Mutations in a nanobody against a bacterial MmcQ/YjbR family protein

The target is a bacterial MmcQ/YjbR family DNA-binding protein, or possibly one domain of it.

Target sequence: MSLLTLEEIKATCLAKAGSSAGYPFGEGTLVFKVLDRMFALISEDENPLRLNLKCDPEDAQALRAQYPAIIPGYHMNKRHWNSLLLDGSLPEKLVHELIDHSYQLVVAKMSQAQQRKLRAVDRGS

Starting nanobody, numbered sequentially along the chain: QVQLVESGGALVQPGGSLRLSCAASGFTDGFFVLRWYRQAPGKEREWVAGMMSSVDAISYEDSVKGRFTISRDDARNTVYLQMNSLKPEDTAVYYCNVFQLRNYWGQGTQVTVSS

Structure prediction before any mutation:
């Protein structure tokens, strides 16, 4: 298993429709948003890198039981957020799928108007 | 669009077994979450089991752990719920659910556990 790099994570997150990145909490924590809502945060100054993602509580419980590198969200709502320690122990496909899951959960709570806006942006690109 | 059709619900005696099936079509490429829910008369719909589309991340509600198994057959685009050691409290309408950008629901299949 190869280690995922910060640049690979950034590319994956920014490929999502309507996504943007910034430092709303200051340098060191890169935040990815879809429209105005966070779906991923990465602690760039940590080793291993720490990636925070949204997850349904039942799925989060199963992931934590199966993968030592998946732990309760640091400084986040622990019921709905996991921290992924990107130390090479997590399958790359799993990390990509969990990013997509987090993005989809955030989008699913948006209004139908907001979701239509995201589909229009995706078609326009 | 995603379409889901459940089958396999029946009347069984306590201690019996059933396998529910959910035929799924219309998925787009990418990640999705597969789930089973159930709703007993007069109660809220409750989550029973879930699995992510391409990894071994599977979870169960506590009261069904060890008795129920969620699985899938990618060649047939079918999700299964194997239910063993059935109890009267498992009586409910069982719903297949897929999450891919939105929740998709089947129509439900009735499971009745009674002597």
């Amino acid at each position: 298993m190869s280690l995922l790099t910060l640049e690979e994570i950034k590319a994956t997150c920014l490929a999502k429709a309507g996504s943007s990145a910034g430092y709303p909490f200051g340098e060191g924590t890169l935040v990815f948003k879809v429209l105005d809502r966070m779906f991923a945060l990465i602690s760039e100054d940590e080793n291993p890198l720490r990636l925070n993602l949204k997850c349904d509580p039942e799925d989060a419980q199963a992931l934590r039981a199966q993968y030592p590198a998946i732990i309760p969200g640091y400084h986040m709502n622990k019921r709905h957020w996991n921290s992924l320690l990107l130390d090479g122990s997590l399958p790359e496909k799993l990390v990509h799928e969990l990013i997509d899951h987090s993005y989809q959960l955030v989008v699913a709570k948006m209004s139908q108007a907001q979701q239509r806006k995201l589909r229009a942006v995706d078609r326009g690109s | 669009q995603v379409q889901l059709v459940e089958s396999g619900g029946a009347l069984v005696q306590p201690g019996g077994s059933l396998r529910l099936s959910c035929a799924a079509s219309g998925f787009t490429d990418g990640f999705f979450v597969l789930r089973w829910y159930r709703q007993a008369p007069g109660k809220e719909r409750e989550w029973v089991a879930g699995m992510m589309s391409s990894v071994d991340a599977i979870s169960y509600e506590d009261s069904v752990k060890g008795r129920f198994t969620i699985s899938r057959d990618d060649a047939r685009n079918t999700v299964y719920l194997q239910m063993n050691s059935l109890k009267p409290e498992d009586t409910a309408v069982y719903y297949c659910n897929v999450f891919q950008l939105r929740n998709y629901w089947g129509q439900g299949t009735q499971v009745t556990v009674s002597s």

Every structure here, and every gain or loss, is estimated by computation rather than measured.

1. A57V/L101Y ranks far higher than the starting nanobody and becomes the reference. The starting design cannot be placed reliably on the target, but this one can. Binder Val57, in CDR2, rests against target Leu63. Binder Tyr101, in CDR3, lies against the helical target residues Tyr103, Gln104 and Val107, with a backbone hydrogen bond to Gln104. Both side chains plausibly help by covering nonpolar surface, though their contributions cannot be separated.

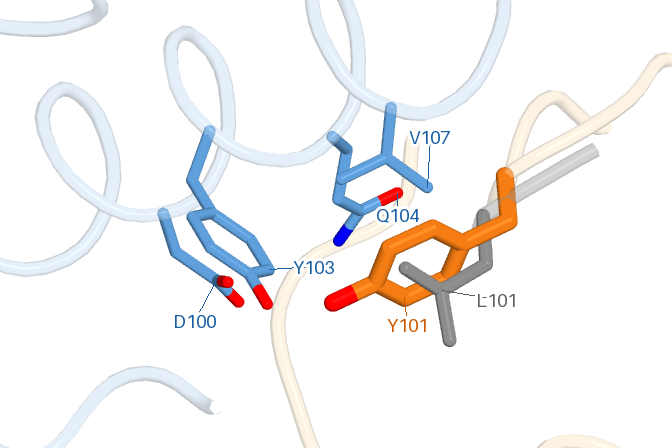
L101Y beside target Asp100, Tyr103, Gln104 and Val107, with the old side chain gray, the new one orange and target residues blue. Dashes in these pictures mark polar contacts in a single prediction; the text follows the consensus of the predictions, so the two can differ.

2. V57R/Y101P is computed to be strongly unfavorable. The model no longer settles on a binding mode. Arginine puts a long, charged side chain where valine met target Leu63, while proline removes the ring that lay along target Tyr103, Gln104 and Val107 and constrains the CDR3 backbone. Either change could be responsible.

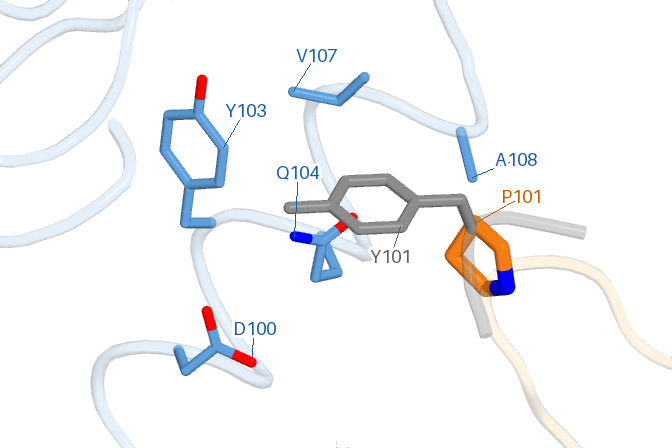
Y101P with target Asp100, Tyr103, Gln104, Val107 and Ala108.

3. With I58P/Y101G, predicted affinity rises, and this design becomes the reference. Binder Ile58 only grazed target Ala62, and Pro58 has no lasting contact. Gly101 gives up the tyrosine's interactions and merely brushes target Gln104 and Ala108. The nanobody shifts: its Met52 gains target Leu63 and its Val57 gains Gln66, while its Phe31 loses packing with Asp100 and backbone hydrogen bonds to Asp100 and Gln104. Since both mutated positions lose contact, the benefit may come from the new seating of CDR2.

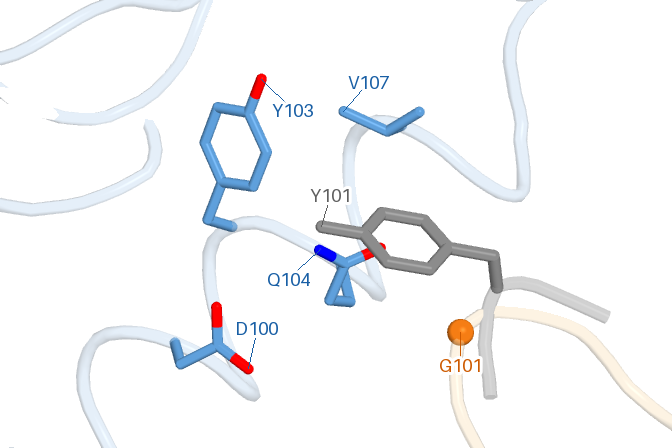
Y101G with target Asp100, Tyr103, Gln104 and Val107.

4. V33A/R35K ranks lower than the reference. In CDR1, Arg35 forms salt bridges with target Asp56 and Asp59, whereas Lys35 here reaches only Asp59. Ala33 keeps valine's faint contact with target Asp59 but not with His101. The binder also moves, so that its Phe32 meets target Asp59, Glu97 and Leu98 as its Phe31 leaves Glu97 and His101. The cost could lie in either mutation or in this rearrangement.

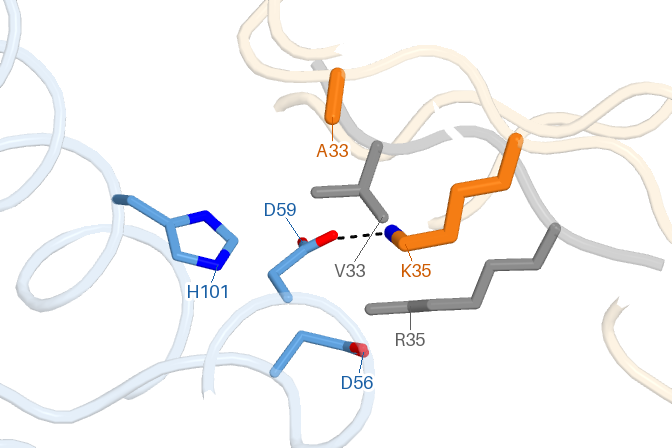
V33A/R35K with target Asp56, Asp59 and His101.

5. R35K/F99Y is strongly disfavored by the calculation. This time binder Lys35 pairs with target Asp56, Glu58 and Asp59, so a missing salt bridge cannot explain both lysine designs. In CDR3, Phe99 lies against target His101, Gln104, Leu105 and Ala108, but Tyr99 retains only His101 and Gln104. The added hydroxyl may be poorly accommodated by the nonpolar leucine and alanine, although its effect is not isolated.

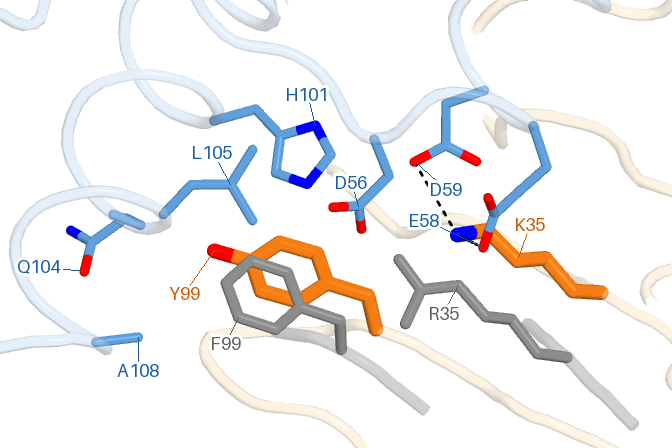
R35K/F99Y with target Asp56, Glu58, Asp59, His101, Gln104, Leu105 and Ala108.

6. For V57L/G101L, predicted affinity falls sharply. No dependable complex emerges. In the reference, binder Val57 sits against target Gln66, and Gly101 skims target Gln104 and Ala108. Both replacements are larger and hydrophobic, which suggests that nonpolar bulk alone is not enough. Leucine branches farther from the backbone than valine and may fit position 57 less well.

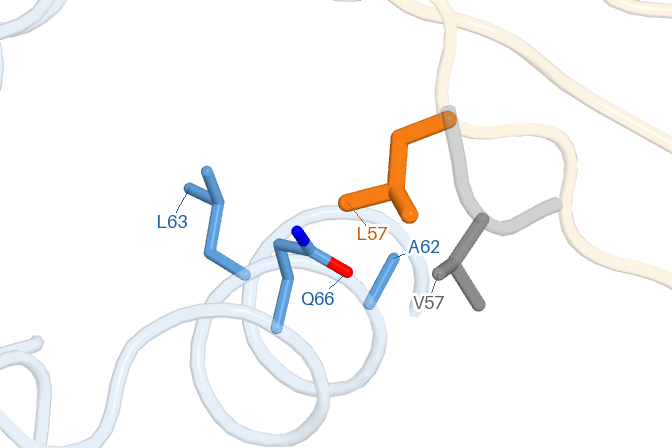
V57L with target Ala62, Leu63 and Gln66.

7. D56T/F99V ranks far below the reference. The placement of the nanobody becomes uncertain. Binder Asp56 had bonded to target Gln66 through its backbone, which threonine could in principle also do. Valine, however, is probably too short to span the target surface from His101 to Ala108 as Phe99 does, making it the likelier cause.

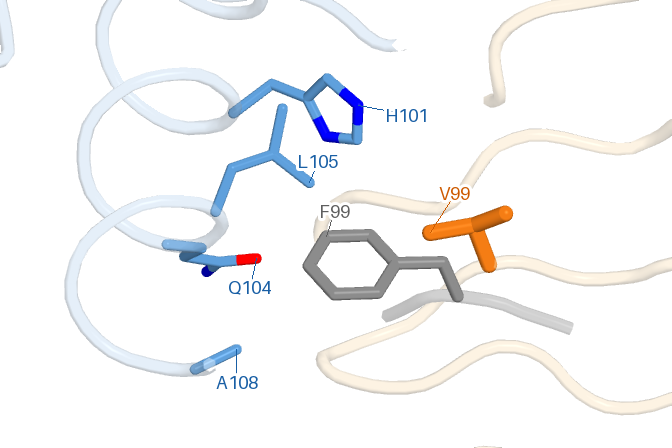
F99V with target His101, Gln104, Leu105 and Ala108.

8. S54R/F99W is computed to be highly unfavorable. The model finds no convincing arrangement of the two proteins. Binder Ser54 had made a hydrogen bond to target Glu97, and arginine, though complementary in charge, may be too long to take its place. Tryptophan keeps position 99 aromatic but may overfill the space that phenylalanine occupies.

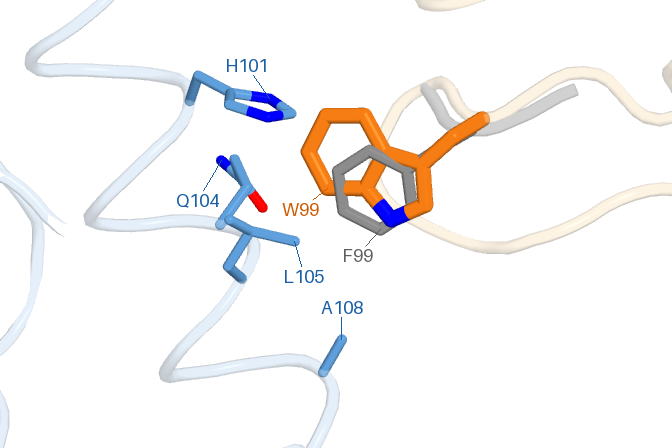
F99W with target His101, Gln104, Leu105 and Ala108.

9. F31Q/G101R brings a large fall in predicted affinity. With no reliable complex, only the old contacts offer clues. Binder Phe31 lay against target Glu97 and His101, and flexible, polar glutamine lacks its flat ring. Arginine at binder position 101 also adds charge and length near target Gln104 and Ala108, which offer it no acidic partner.

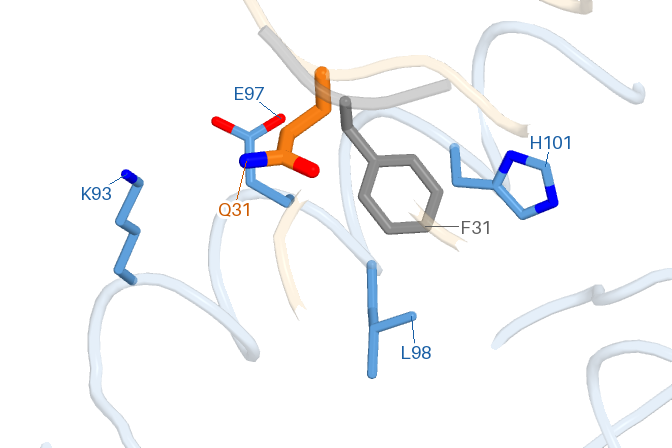
F31Q with target Lys93, Glu97, Leu98 and His101.

10. D56Q/S59Q is heavily disfavored by the calculation. Binder Asp56 had a backbone hydrogen bond to target Gln66, which Gln56 only grazes. Binder Ser59 had a hydrogen bond to the backbone of target Glu58, and Gln59 leans on target Ala62 instead. CDR2 thus trades directed polar interactions for simple contact, a plausible source of the loss.

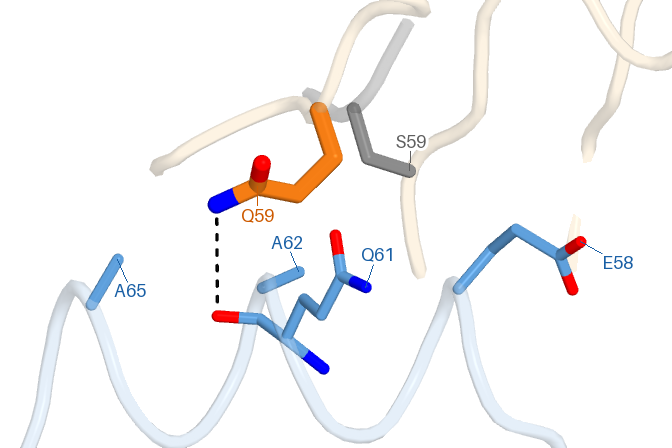
S59Q with target Glu58, Gln61, Ala62 and Ala65.

11. F31W/S59G ranks much lower than the reference. Its binding mode is unresolved. Tryptophan enlarges the ring that met target Glu97 and His101, while glycine removes the hydroxyl available to the backbone of target Glu58 and makes CDR2 more flexible. Crowding at one site, looseness at the other, or both could account for the result.

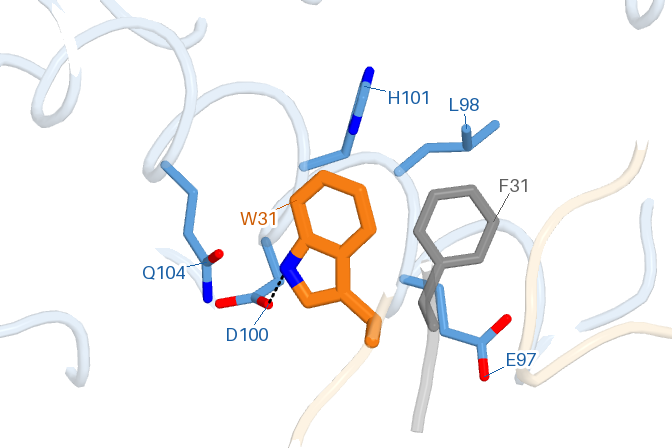
F31W with target Glu97, Leu98, Asp100, His101 and Gln104.

12. With V57M/F99W, predicted affinity falls steeply. Again the nanobody cannot be positioned with confidence. Methionine lengthens the compact side chain beside target Gln66, and tryptophan widens the ring beside target Leu105 and Ala108. Tyrosine, valine and tryptophan at position 99 all appear in much poorer designs, suggesting a specific fit for phenylalanine, although each comes with a second mutation.

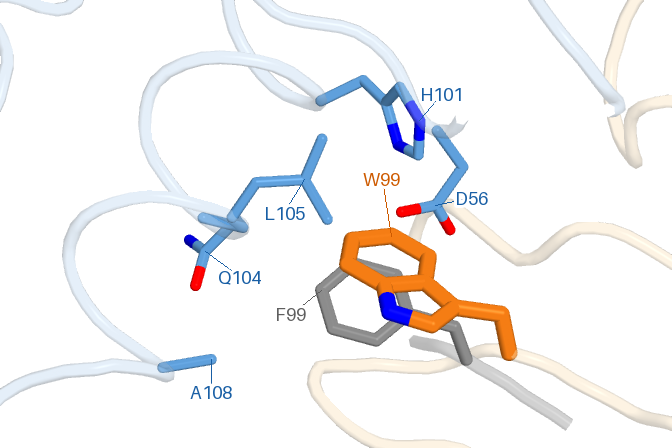
F99W with target Asp56, His101, Gln104, Leu105 and Ala108.

13. M52I/G101Y is favored by the calculation and becomes the reference. Binder Ile52 keeps methionine's contacts with target Asp59 and Leu63. Tyr101 regains target Tyr103, Gln104 and Val107, along with the backbone hydrogen bond to Gln104. As the binder shifts, its Phe32 settles against target Leu98 and His101, its Val55 reaches Leu94, and its Phe31 leaves Glu97 and His101. Broader nonpolar coverage may explain the gain. Design 3 improved while losing this same tyrosine, a reminder that a paired change does not judge either mutation alone.

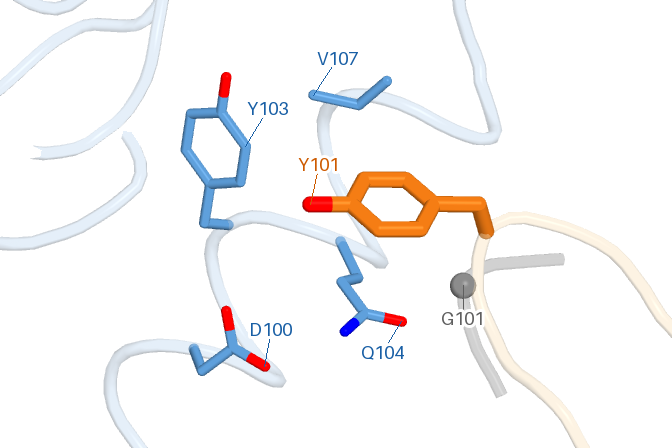
G101Y with target Asp100, Tyr103, Gln104 and Val107.

14. F32L/L34M is computed to be very unfavorable against the new reference. Binder Leu32 loses the contacts that phenylalanine made with target Leu98 and His101, and the return of binder Phe31 to target Glu97 apparently does not compensate. Neither leucine nor methionine at position 34 engages the target consistently, so any effect there is probably indirect.

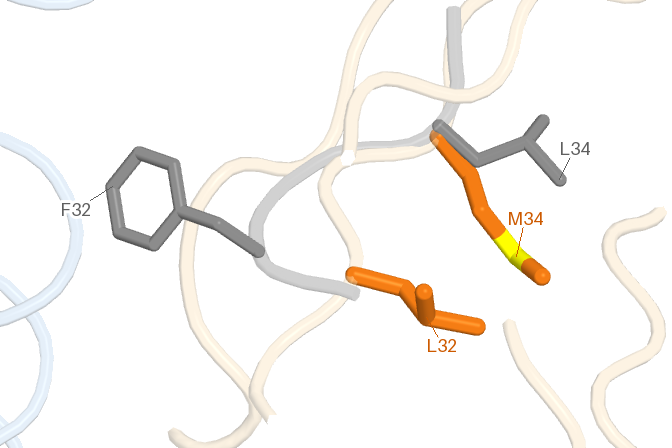
F32L/L34M, with the old binder laid onto the new pose and no target residue near enough to draw.

15. D29S/L34M ranks lower than the reference. Neither CDR1 position holds a stable contact with the target before or after, so direct interactions do not explain the result. Nearby, binder Phe32 leaves target Leu98 and His101, while binder Phe31 takes up Glu97 and His101. The mutations may reshape the loop and change which ring it presents.

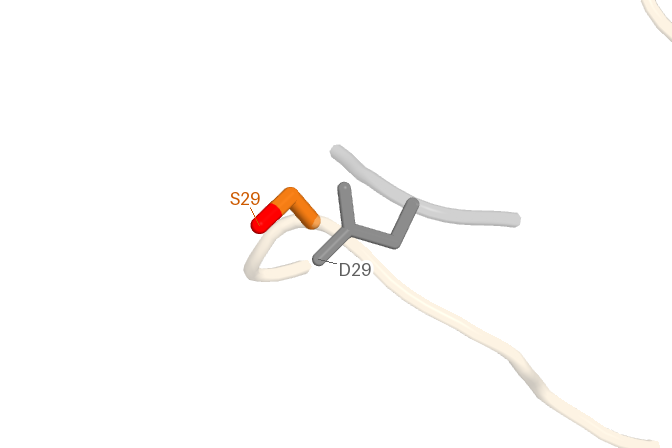
D29S, with no target residue near enough to draw.

16. For F32L/V33A, predicted affinity falls a long way. Binder Leu32 again fails to hold target Leu98 and His101, and Ala33 keeps a slight contact with His101 but none with Asp59. Binder Phe31 moves onto target Glu97 and His101, while binder Val57 loses Ala62. Shrinking these neighboring CDR1 side chains appears to disturb CDR2 as well.

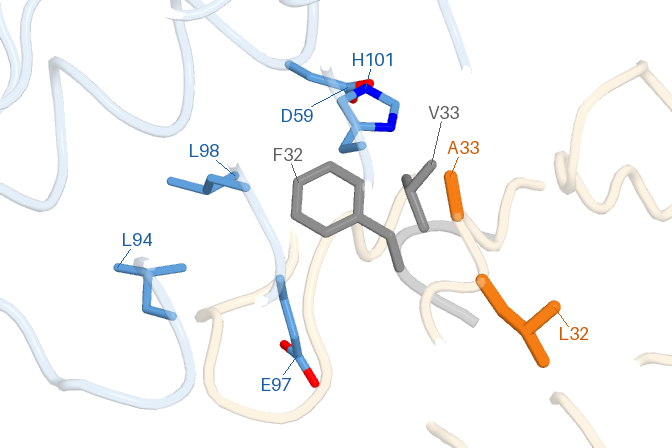
F32L/V33A with target Asp59, Leu94, Glu97, Leu98 and His101.

17. V33S/I52M is strongly disfavored by the calculation. Binder Ser33 gains a hydrogen bond to target Asp59, which valine only brushed, and Met52 adds target Ala62 to Asp59 and Leu63. However, the nanobody shifts: its Phe32 loses target Leu98 and His101, its framework Trp47 loses Glu58, and its Phe31 moves onto Asp59, Leu98 and His101. The local gains seem to be outweighed by the wider rearrangement.

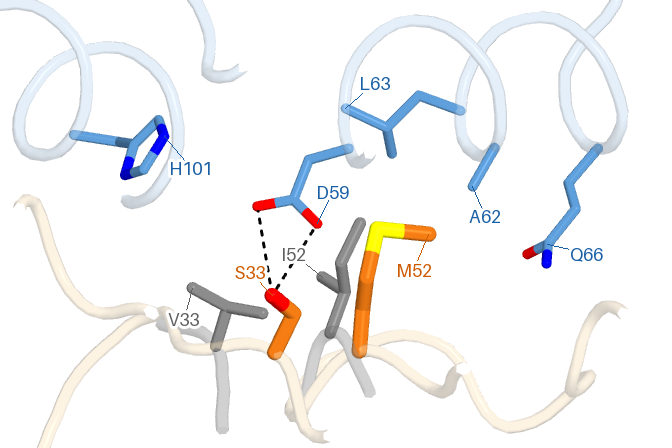
V33S/I52M with target Asp59, Ala62, Leu63, Gln66 and His101.

18. F32L/Q100Y is computed to be unfavorable. Here binder Leu32 does retain target Leu98 and His101, so losing them cannot explain every Leu32 design. Binder Tyr100, like the glutamine before it, only skims target Gln104. Binder Val33 gains contact with target Asp59 as Ile52 loses it, and Tyr101 loses its backbone hydrogen bond to target Gln104. These indirect losses, or leucine's smaller surface, may be responsible.

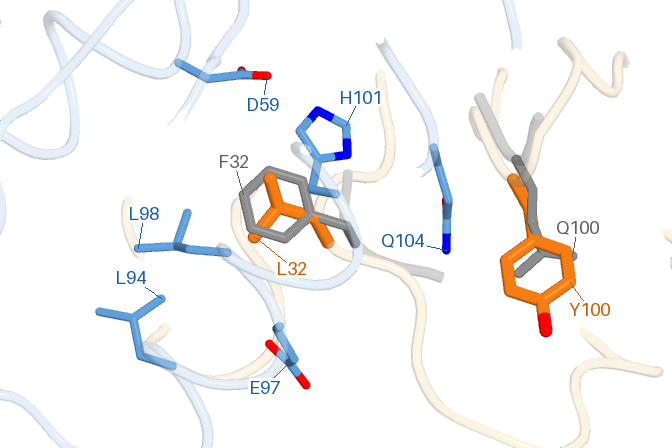
F32L/Q100Y with target Asp59, Leu94, Glu97, Leu98, His101 and Gln104.

The best design overall is design 13, which carries M52I/A57V/I58P/L101Y relative to the start. It ranks far higher than the starting nanobody, and its interface is predicted with confidence.

Final sequence: QVQLVESGGALVQPGGSLRLSCAASGFTDGFFVLRWYRQAPGKEREWVAGMISSVDVPSYEDSVKGRFTISRDDARNTVYLQMNSLKPEDTAVYYCNVFQYRNYWGQGTQVTVSS

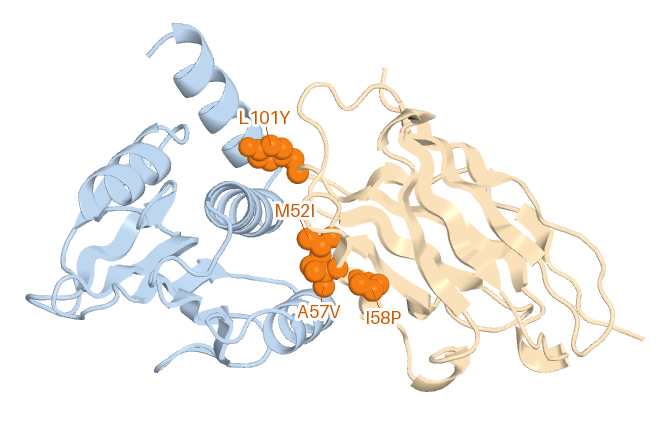
The whole final complex, with the target pale blue, the binder pale orange and the side chains that differ from the start as orange spheres.

The predictions favor a binder that lays aromatic rings along the target's helical surface from Leu98 to Ala108. Binder Phe32 covers Leu98 and His101, binder Phe99 covers His101, Gln104, Leu105 and Ala108, and binder Tyr101 covers Tyr103, Gln104 and Val107 while its backbone bonds to Gln104. Phenylalanine is preferred at positions 32 and 99. At position 101, glycine also appears in a favored design, whereas leucine, proline and arginine appear only in poorly ranked ones.

In CDR2, the predictions favor compact side chains: Ile52 against target Asp59 and Leu63, Val55 against Leu94, Val57 against Ala62 and Gln66, and Ser54 as a hydrogen bond partner for Glu97. The target's acidic patch is met by binder Arg35, which bridges Asp56 and Asp59, and by binder Trp47, which rests against Glu58.

The calculation disfavors designs that lengthen binder residues 54 or 57, replace Val33 with alanine or serine, exchange Arg35 for lysine, or draw Phe32 away from the target. Because all mutations come in pairs, these preferences for single positions remain inferences. An extra hydrogen bond or salt bridge does not by itself ensure higher predicted affinity, and the highest-ranked design keeps all three loops seated together.